A surface that mixes methionines and aromatic rings with charged side chains poses a double problem, because a binder must cover the nonpolar groups without stranding the polar ones away from water. The site examined here, formed by helices and strands of a bacterial NIPSNAP domain-containing protein, had this character, and the binder was a nanobody. All structures and outcomes were computed, and none was confirmed by experiment.

The target sequence was: MSLIHRRIFYAKVGAANELVQLMHDDNSAMARFGSAINSRILTDHMTGRSDRVVMEWEADDIWSMDAAMNQVMANPEGADFFGEWMEKLNALIHYSEGELWDVR

The starting nanobody sequence was: QLQLVETGGGLVKPGGSLRLSCVVSGFNVAFLSLAWVRQAPGKELEWVSDILGYLLITYYADSVKGRFTISTDNAKNTLYLQMSSLKPEDTAVYYCARIESEDGGLYYYWGQGTQVTVSS

Predicted starting complex, target first:
């Protein structure tokens, strides 16, 4: 495993706990409709901020991550789930960022 | 069935700006990996920019970096290419295309293209 994709979500006031659950739902759906992913969910710990939810996904490369999502979306139930998931996400966040990190 | 329709091309003077649109049908743009590619008269296809929608990762060719911005609007299911500081060498037909990860990033779903002409 050589690459970590990190998504950083900036939660609206009061939305962080529901957003954490939504990230757990993402992981469960990936496993159910495609392949389980090597992931973890992080939040701020006494940093002055309290509005970030971070989802990290470790995989061999960017294209294996893309292929995993394509597999999920090829399943009609997966596509329906992630359509609803995206609506919930947009209601809970101000914005999000994506990052890539090499594991050394 | 995936369909991609490009619009927004036109004639613009050097230094000008233009926004291209690619309306996506049949799939949610937020979960697609899409590209802008272009073909100038008498030239091979040239990659311009990628967006990996679910991952929120964007890439740009060196020739357009800093001048072009790729983005999506999930509500309109649309991919955009915002072009600024346009140069005559940006003249081309611009296509949006789906990136197929299983084939090493080959493009195999294409729109009809939209003509961009940068001229005095």
């Amino acid at each position: 495993m050589s690459l970590i994709h990190r998504r950083i979500f900036y939660a609206k006031v009061g939305a962080a706990n529901e957003l954490v659950q939504l990230m757990h739902d993402d992981n469960s759906a990936m496993a159910r409709f495609g392949s389980a992913i090597n992931s973890r969910i992080l939040t701020d710990h006494m940093t002055g901020r309290s509005d970030r939810v971070v989802m990290e996904w470790e995989a061999d490369d960017i294209w294996s991550m893309d292929a995993a999502m394509n597999q999920v979306m090829a399943n009609p139930e997966g596509a329906d789930f992630f359509g609803e998931w995206m609506e919930k996400l947009n209601a809970l966040i101000h914005y999000s960022e994506g990052e890539l990190w090499d594991v050394r | 069935q995936l369909q991609l329709v490009e619009t927004g091309g036109g004639l613009v003077k050097p230094g000008g700006s233009l926004r291209l649109s690619c309306v996506v049908s049949g799939f949610n743009v937020a979960f697609l990996s899409l590209a802008w590619v272009r073909q100038a008269p008498g030239k091979e296809l040239e990659w311009v920019s990628d967006i990996l929608g679910y991952l929120l990762i964007t890439y740009y060719a060196d020739s357009v970096k800093g001048r072009f911005t790729i983005s999506t609007d999930n509500a309109k299911n649309t991919l955009y290419l915002q072009m600024s500081s346009l140069k005559p060498e940006d003249t081309a037909v611009y296509y949006c295309a789906r990136i197929e990860s299983e084939d090493g990033g080959l493009y195999y779903y294409w729109g009809q293209g939209t003509q961009v002409t940068v001229s005095s």

Residues were numbered sequentially along each chain, without an antibody numbering scheme. In the starting model, the binder's CDR1 lay against target helix residues including D66, M73 and F82, its CDR2 spanned helices and strands, and its CDR3 met target W63 and D66. Each mutant was made from, and compared with, the best design up to that point, termed the parent sequence.

In terms of predicted binding, Y to E at position 54 made the binder far inferior to the parent sequence. The tyrosine had hydrogen-bonded to target R7 and D26 and rested against W57 and M69, whereas the mutant could not be placed reliably. A carboxylate presumably replaced the ring poorly and may have been repelled by target D26.

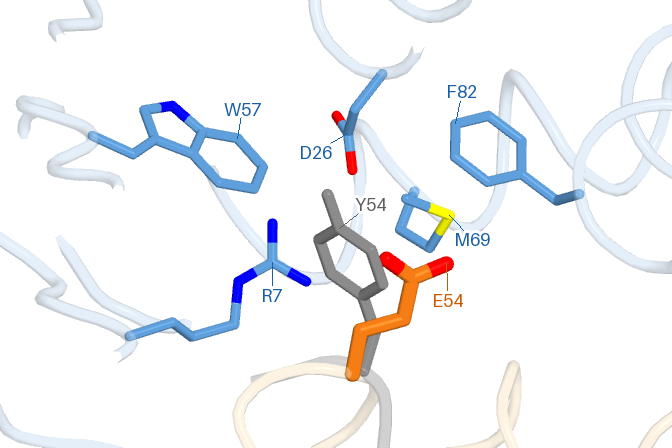
Y to E at position 54, laid onto the parent's pose, with the old side chain in gray, the new one in orange and target R7, D26, W57, M69 and F82 in blue. Only one of the repeated predictions is pictured each time, with dashes for its possible hydrogen bonds; the discussion ignores those that don't recur across predictions.

Combining F to V at position 31 with R to T at position 98 gave a far looser predicted complex. Binder F31 had nestled among target M69, M73, F82 and M86, while binder R98 only grazed target N70. No dependable pose emerged. Valine was plausibly too short for that hydrophobic cluster, although the two mutations were not separated.

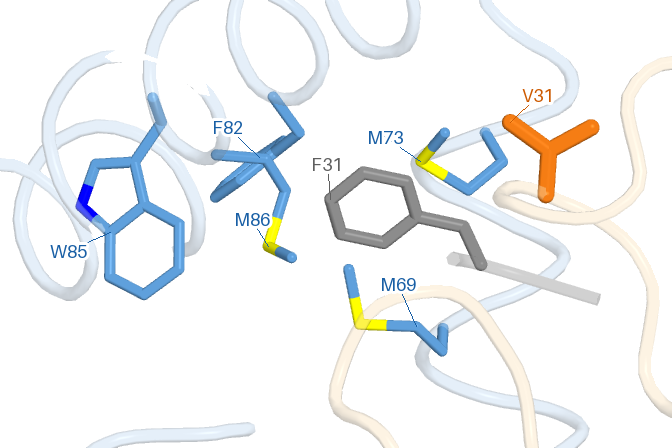
F to V at position 31, with target M69, M73, F82, W85 and M86.

L to Y at position 32 with L to F at position 55 was expected to leave the binder holding the target more tightly. Position 32, previously without a steady partner, now reached target M73. Binder F55 kept the leucine's backbone hydrogen bond to target H5 and its packing against H5, W57, I62 and M65, and extended to D66 and M69. Either ring may have helped by covering more methionine surface, and both were carried forward.

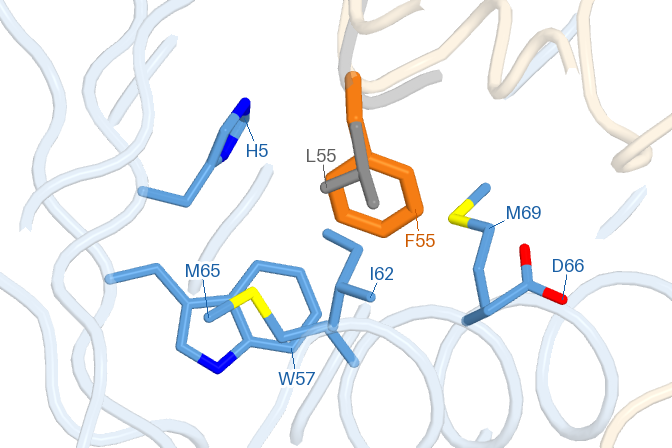
L to F at position 55, with target H5, W57, I62, M65, D66 and M69.

For modelled binding, L to F at position 56 with S to D at position 101 was far inferior to the parent sequence. Binder F56 stayed on target S96, exchanged E97 for R7 and formed a backbone hydrogen bond with G98. Binder D101, however, lost the serine's hydrogen bond to target D66 and its packing against D66 and A67. Repulsion between the aspartates may have outweighed any gain along the strand.

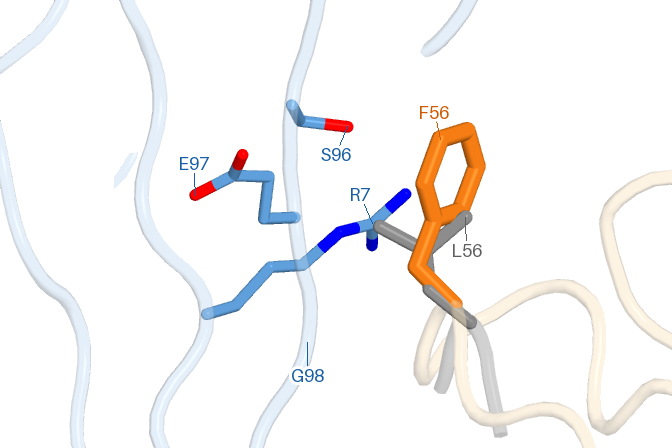
L to F at position 56, with target R7, S96, E97 and G98.

The pairing of Y to I at position 32 with I to Y at position 57 was computed to bind far more loosely. In the parent, binder Y32 had touched target M73, and binder I57 had lain against target H5, G98, E99 and L100. The mutant's placement was uncertain, so lost methionine contact and crowding at the strands remained only possible explanations.

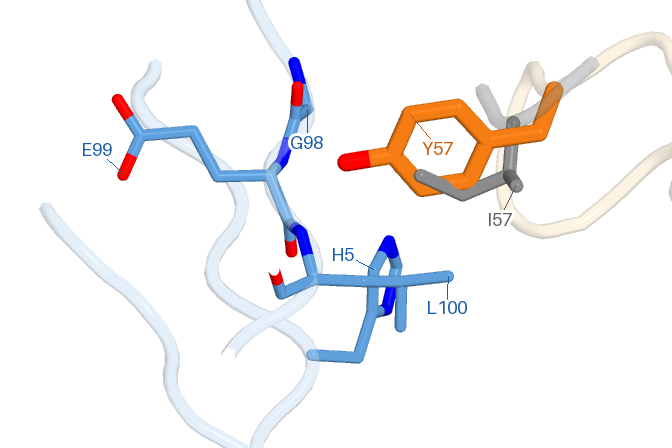
I to Y at position 57, with target H5, G98, E99 and L100.

By prediction, Y to S at position 54 with L to V at position 106 left the binder much less tightly bound. Binder Y54 had hydrogen-bonded to target R7 and D26 and leaned on M69 and W85, whereas binder L106 had no lasting contact. Although the mutant lacked a credible pose, that contrast suggested the missing ring as the likelier cause.

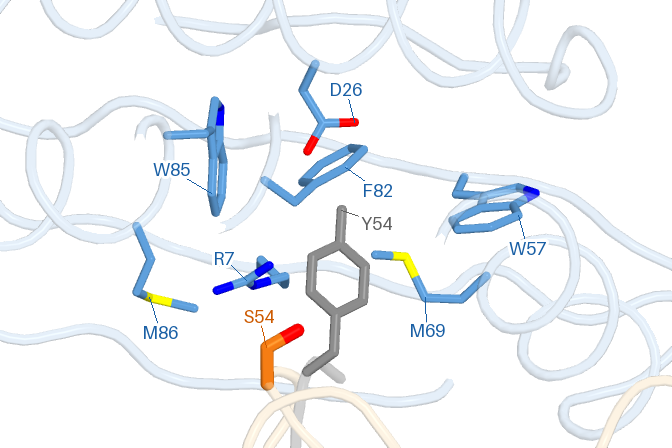
Y to S at position 54, laid onto the parent's pose, with target residues including R7, D26, M69 and W85.

In terms of predicted affinity, L to F at position 34 with E to A at position 102 made the binder superior to the parent sequence. The glutamate had merely brushed target A67, while the alanine settled against it and hydrogen-bonded through its backbone to target N70. A small, neutral residue may have let the loop approach the helix. Position 34 made no steady contact in either form but could have acted indirectly, and both mutations were retained.

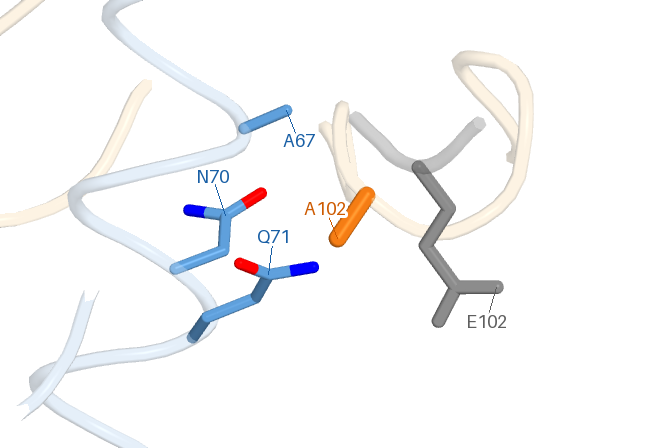
E to A at position 102, with target A67, N70 and Q71.

Combining L to I at position 52 with Y to W at position 54 gave far looser modelled binding. Binder I52 kept the leucine's contacts with target I62, W63 and D66. The tryptophan reached target M86 but gave up the hydrogen bond to D26, and binder L56 slipped off target S96. Extra nonpolar contact apparently did not repay these losses, though branching at position 52 may also have mattered.

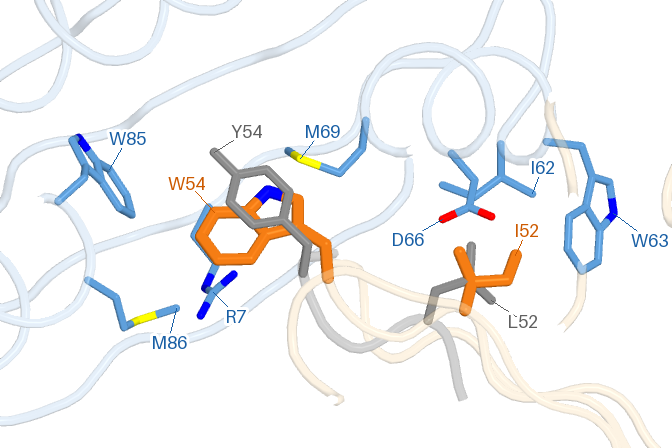
Y to W at position 54 and L to I at position 52, with target residues including R7, I62, W63, D66 and M86.

Y to L at position 32 with Y to F at position 54 was expected to leave the binder gripping far less tightly. No trustworthy pose was obtained. Phenylalanine lacked the hydroxyl with which binder Y54 had engaged target D26, a plausible cause, but the ring that had met target M73 from position 32 was removed at the same time.

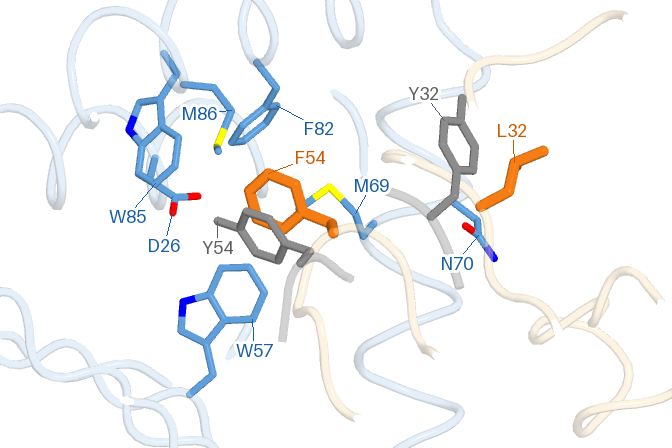
Y to F at position 54 and Y to L at position 32, with target residues including D26, W57, M69, N70 and W85.

For computed binding, G to V at position 53 was superior to the parent sequence and was carried forward. Neither residue steadily touched the target, but the neighbouring binder Y54 gained contact with target F82. Valine allows the backbone less freedom than glycine, so it may have steadied CDR2 and seated the tyrosine better.

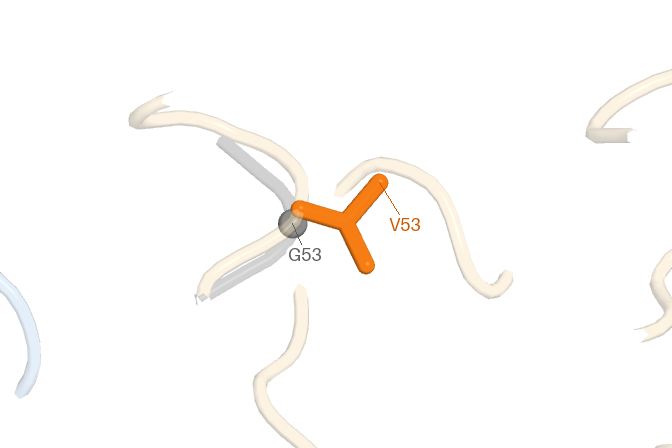
G to V at position 53, with no target residue near enough to be drawn.

The pairing of I to M at position 99 with S to Y at position 101 was predicted to bind more loosely. Position 99 stayed on target W63. Binder Y101 touched target W63 and A67 but lacked the serine's hydrogen bonds to D66 and, through the backbone, N70. Binder D50 and Y59 also lost target W63 and I62, respectively, suggesting that the added bulk disturbed nearby packing.

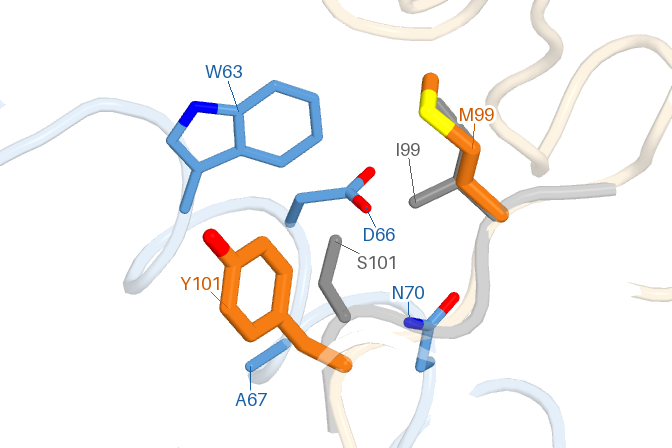
S to Y at position 101 and I to M at position 99, with target W63, D66, A67 and N70.

As modelled, F to T at position 31 with I to N at position 57 left the binder far less tightly attached. Binder F31 had covered target M73, F82 and M86, and binder I57 the target strands around H5 and L100. The mutant could not be positioned with confidence, presumably because small polar side chains suited one or both patches poorly.

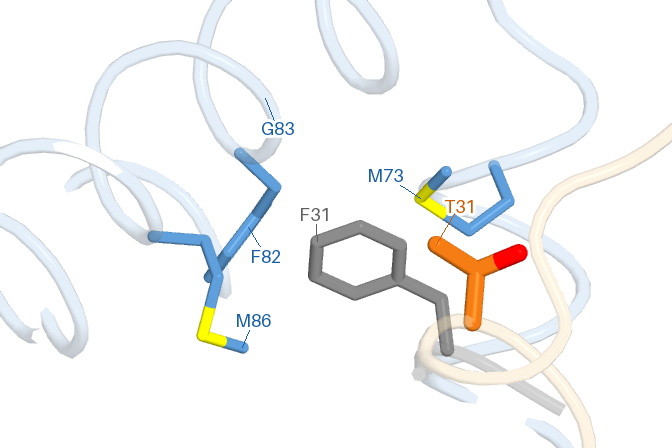
F to T at position 31, laid onto the parent's pose, with target M73, F82, G83 and M86.

In terms of expected binding, Y to W at position 54 with F to L at position 55 made the binder inferior to the parent sequence. Tryptophan added target M86 but lost the hydrogen bonds to R7 and D26, while leucine fell short of target M69. Either loss could have accounted for the decline.

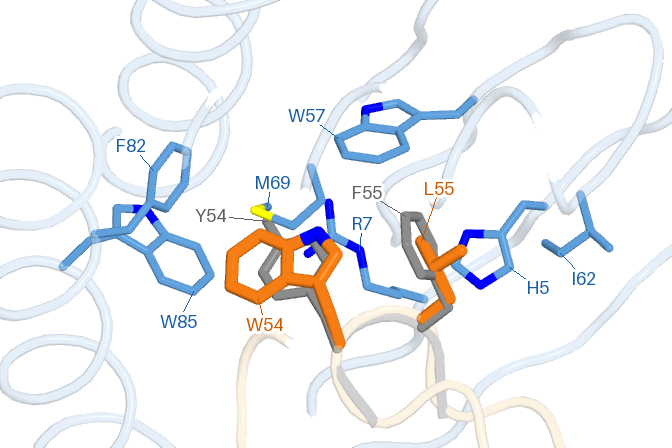
Y to W at position 54 and F to L at position 55, with target residues including H5, R7, W57, I62 and M69.

Combining L to R at position 52 with I to V at position 57 gave a much looser computed complex. Arginine formed a salt bridge with target D66 but left W63, and the shorter valine only skimmed target H5 and L100. Binder D50 also lost target W63, and binder F55 lost target I62 and D66. Neither the ion pair nor a new contact between binder Y54 and target M86 seemed to compensate.

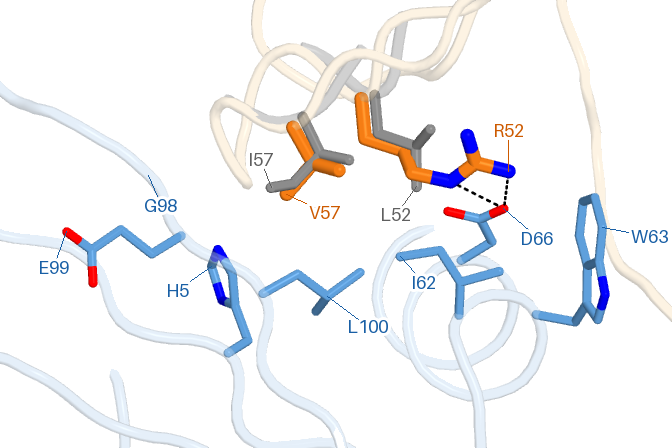
L to R at position 52 and I to V at position 57, with target residues including H5, I62, W63, D66 and L100.

Y to V at position 54 with S to K at position 101 was predicted to leave the binder holding far less tightly. Of the tyrosine's partners, valine kept only target M69. Lysine formed a salt bridge with target D61 but abandoned the hydrogen bonds to D66 and N70. Binder L52, F55 and L56 also shed contacts, implying that the disruption spread through CDR2.

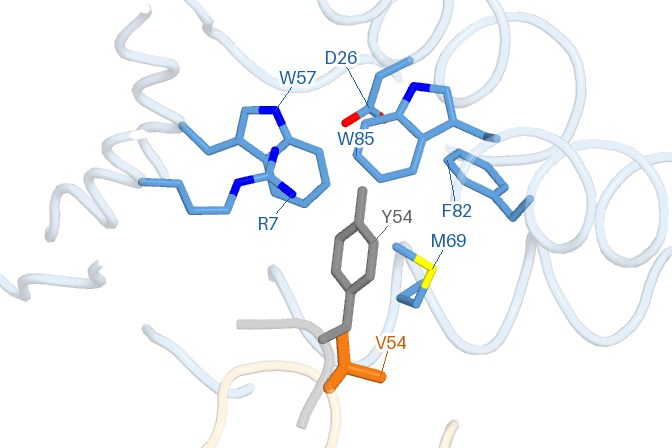
Y to V at position 54, with target R7, D26, W57, M69, F82 and W85.

For modelled affinity, Y to R at position 54 with F to Y at position 55 was far inferior to the parent sequence. The original rings had both lain against target W57 and M69, and no reliable arrangement was found for their replacements. A positive charge near target R7, or a hydroxyl in the largely nonpolar surroundings of position 55, may have been responsible.

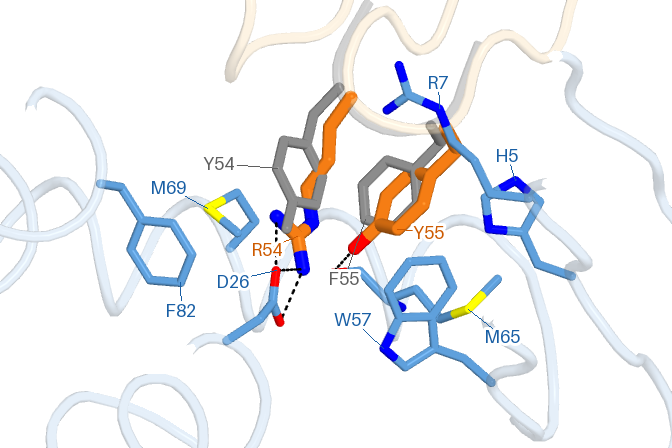
F to Y at position 55 and Y to R at position 54, with target residues including R7, D26, W57, M65 and M69.

On its own, L to K at position 52 gave far looser predicted binding. Like arginine, lysine traded contact with target W63 for a salt bridge to D66. Again binder D50 parted from target W63, and binder F55 from target I62 and D66. With the mutation isolated, the result suggested that leucine's nonpolar fit was worth more here than charge pairing.

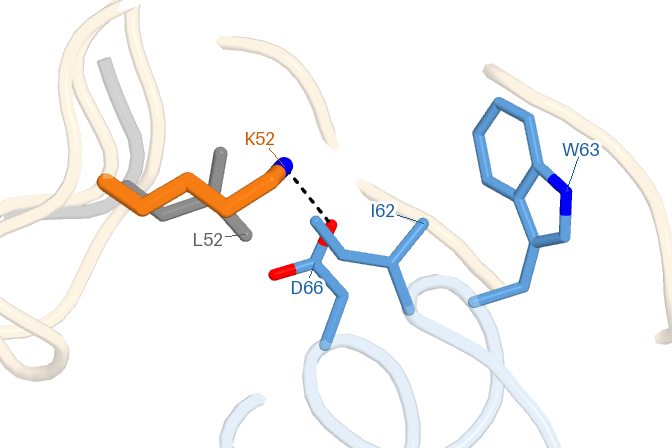
L to K at position 52, with target I62, W63 and D66.

Y to W at position 54 with Y to H at position 59 was expected to leave the binder less tightly bound. Tryptophan gained target M86 but lost W57 and the hydrogen bonds to R7 and D26. Histidine did not maintain the packing of binder Y59 against target I62 and W63, and binder F55 lost target M69, so both mutations may have contributed.

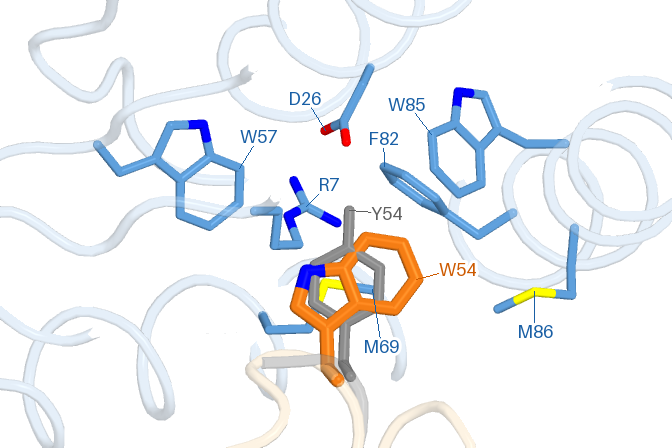
Y to W at position 54, with target R7, D26, W57, M69, F82, W85 and M86.

The best design of the series carried Y32, F34, V53, F55 and A102. It ranked far above the starting sequence in predicted binding, and its interface was modelled with confidence.

Its sequence was: QLQLVETGGGLVKPGGSLRLSCVVSGFNVAFYSFAWVRQAPGKELEWVSDILVYFLITYYADSVKGRFTISTDNAKNTLYLQMSSLKPEDTAVYYCARIESADGGLYYYWGQGTQVTVSS

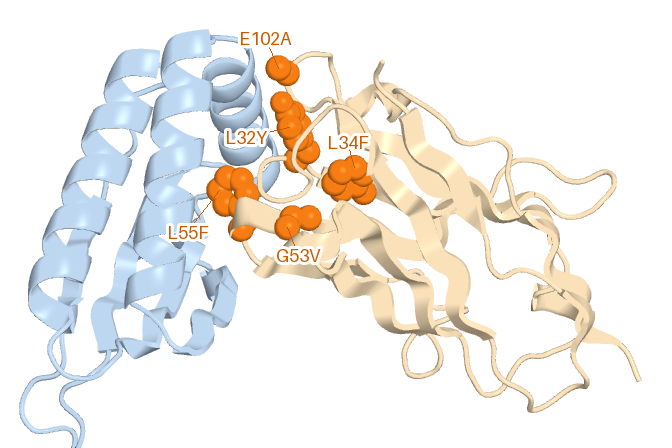
The whole final complex, with the target in pale blue, the binder in pale orange and the side chains that differ from the start as orange spheres.

Taken together, the predictions favoured a hydrophobic interface centred on CDR2 and secured by well-placed hydrogen bonds. Binder position 54 called for tyrosine, which combined ring packing with bonds to target R7 and D26, and every mutant that replaced it ranked lower. Around it, the preferred binder had leucine at 52 and tyrosine at 59 against target I62 and W63, phenylalanine at 55 reaching target M69, and leucine at 56 and isoleucine at 57 along the strands. Valine at 53 appeared to help without touching the target.

In the other loops, the predictions favoured aromatic residues at binder positions 31 and 32 near target M73, serines at 33 and 101 bonded to target D66, and alanine at 102 beside target A67 and N70. Most of these preferences rested on paired mutations, and position 33 was never varied. The models argued against smaller side chains at 31, charge or bulk at 101, and positive charge at 52, where a salt bridge came at the expense of existing packing.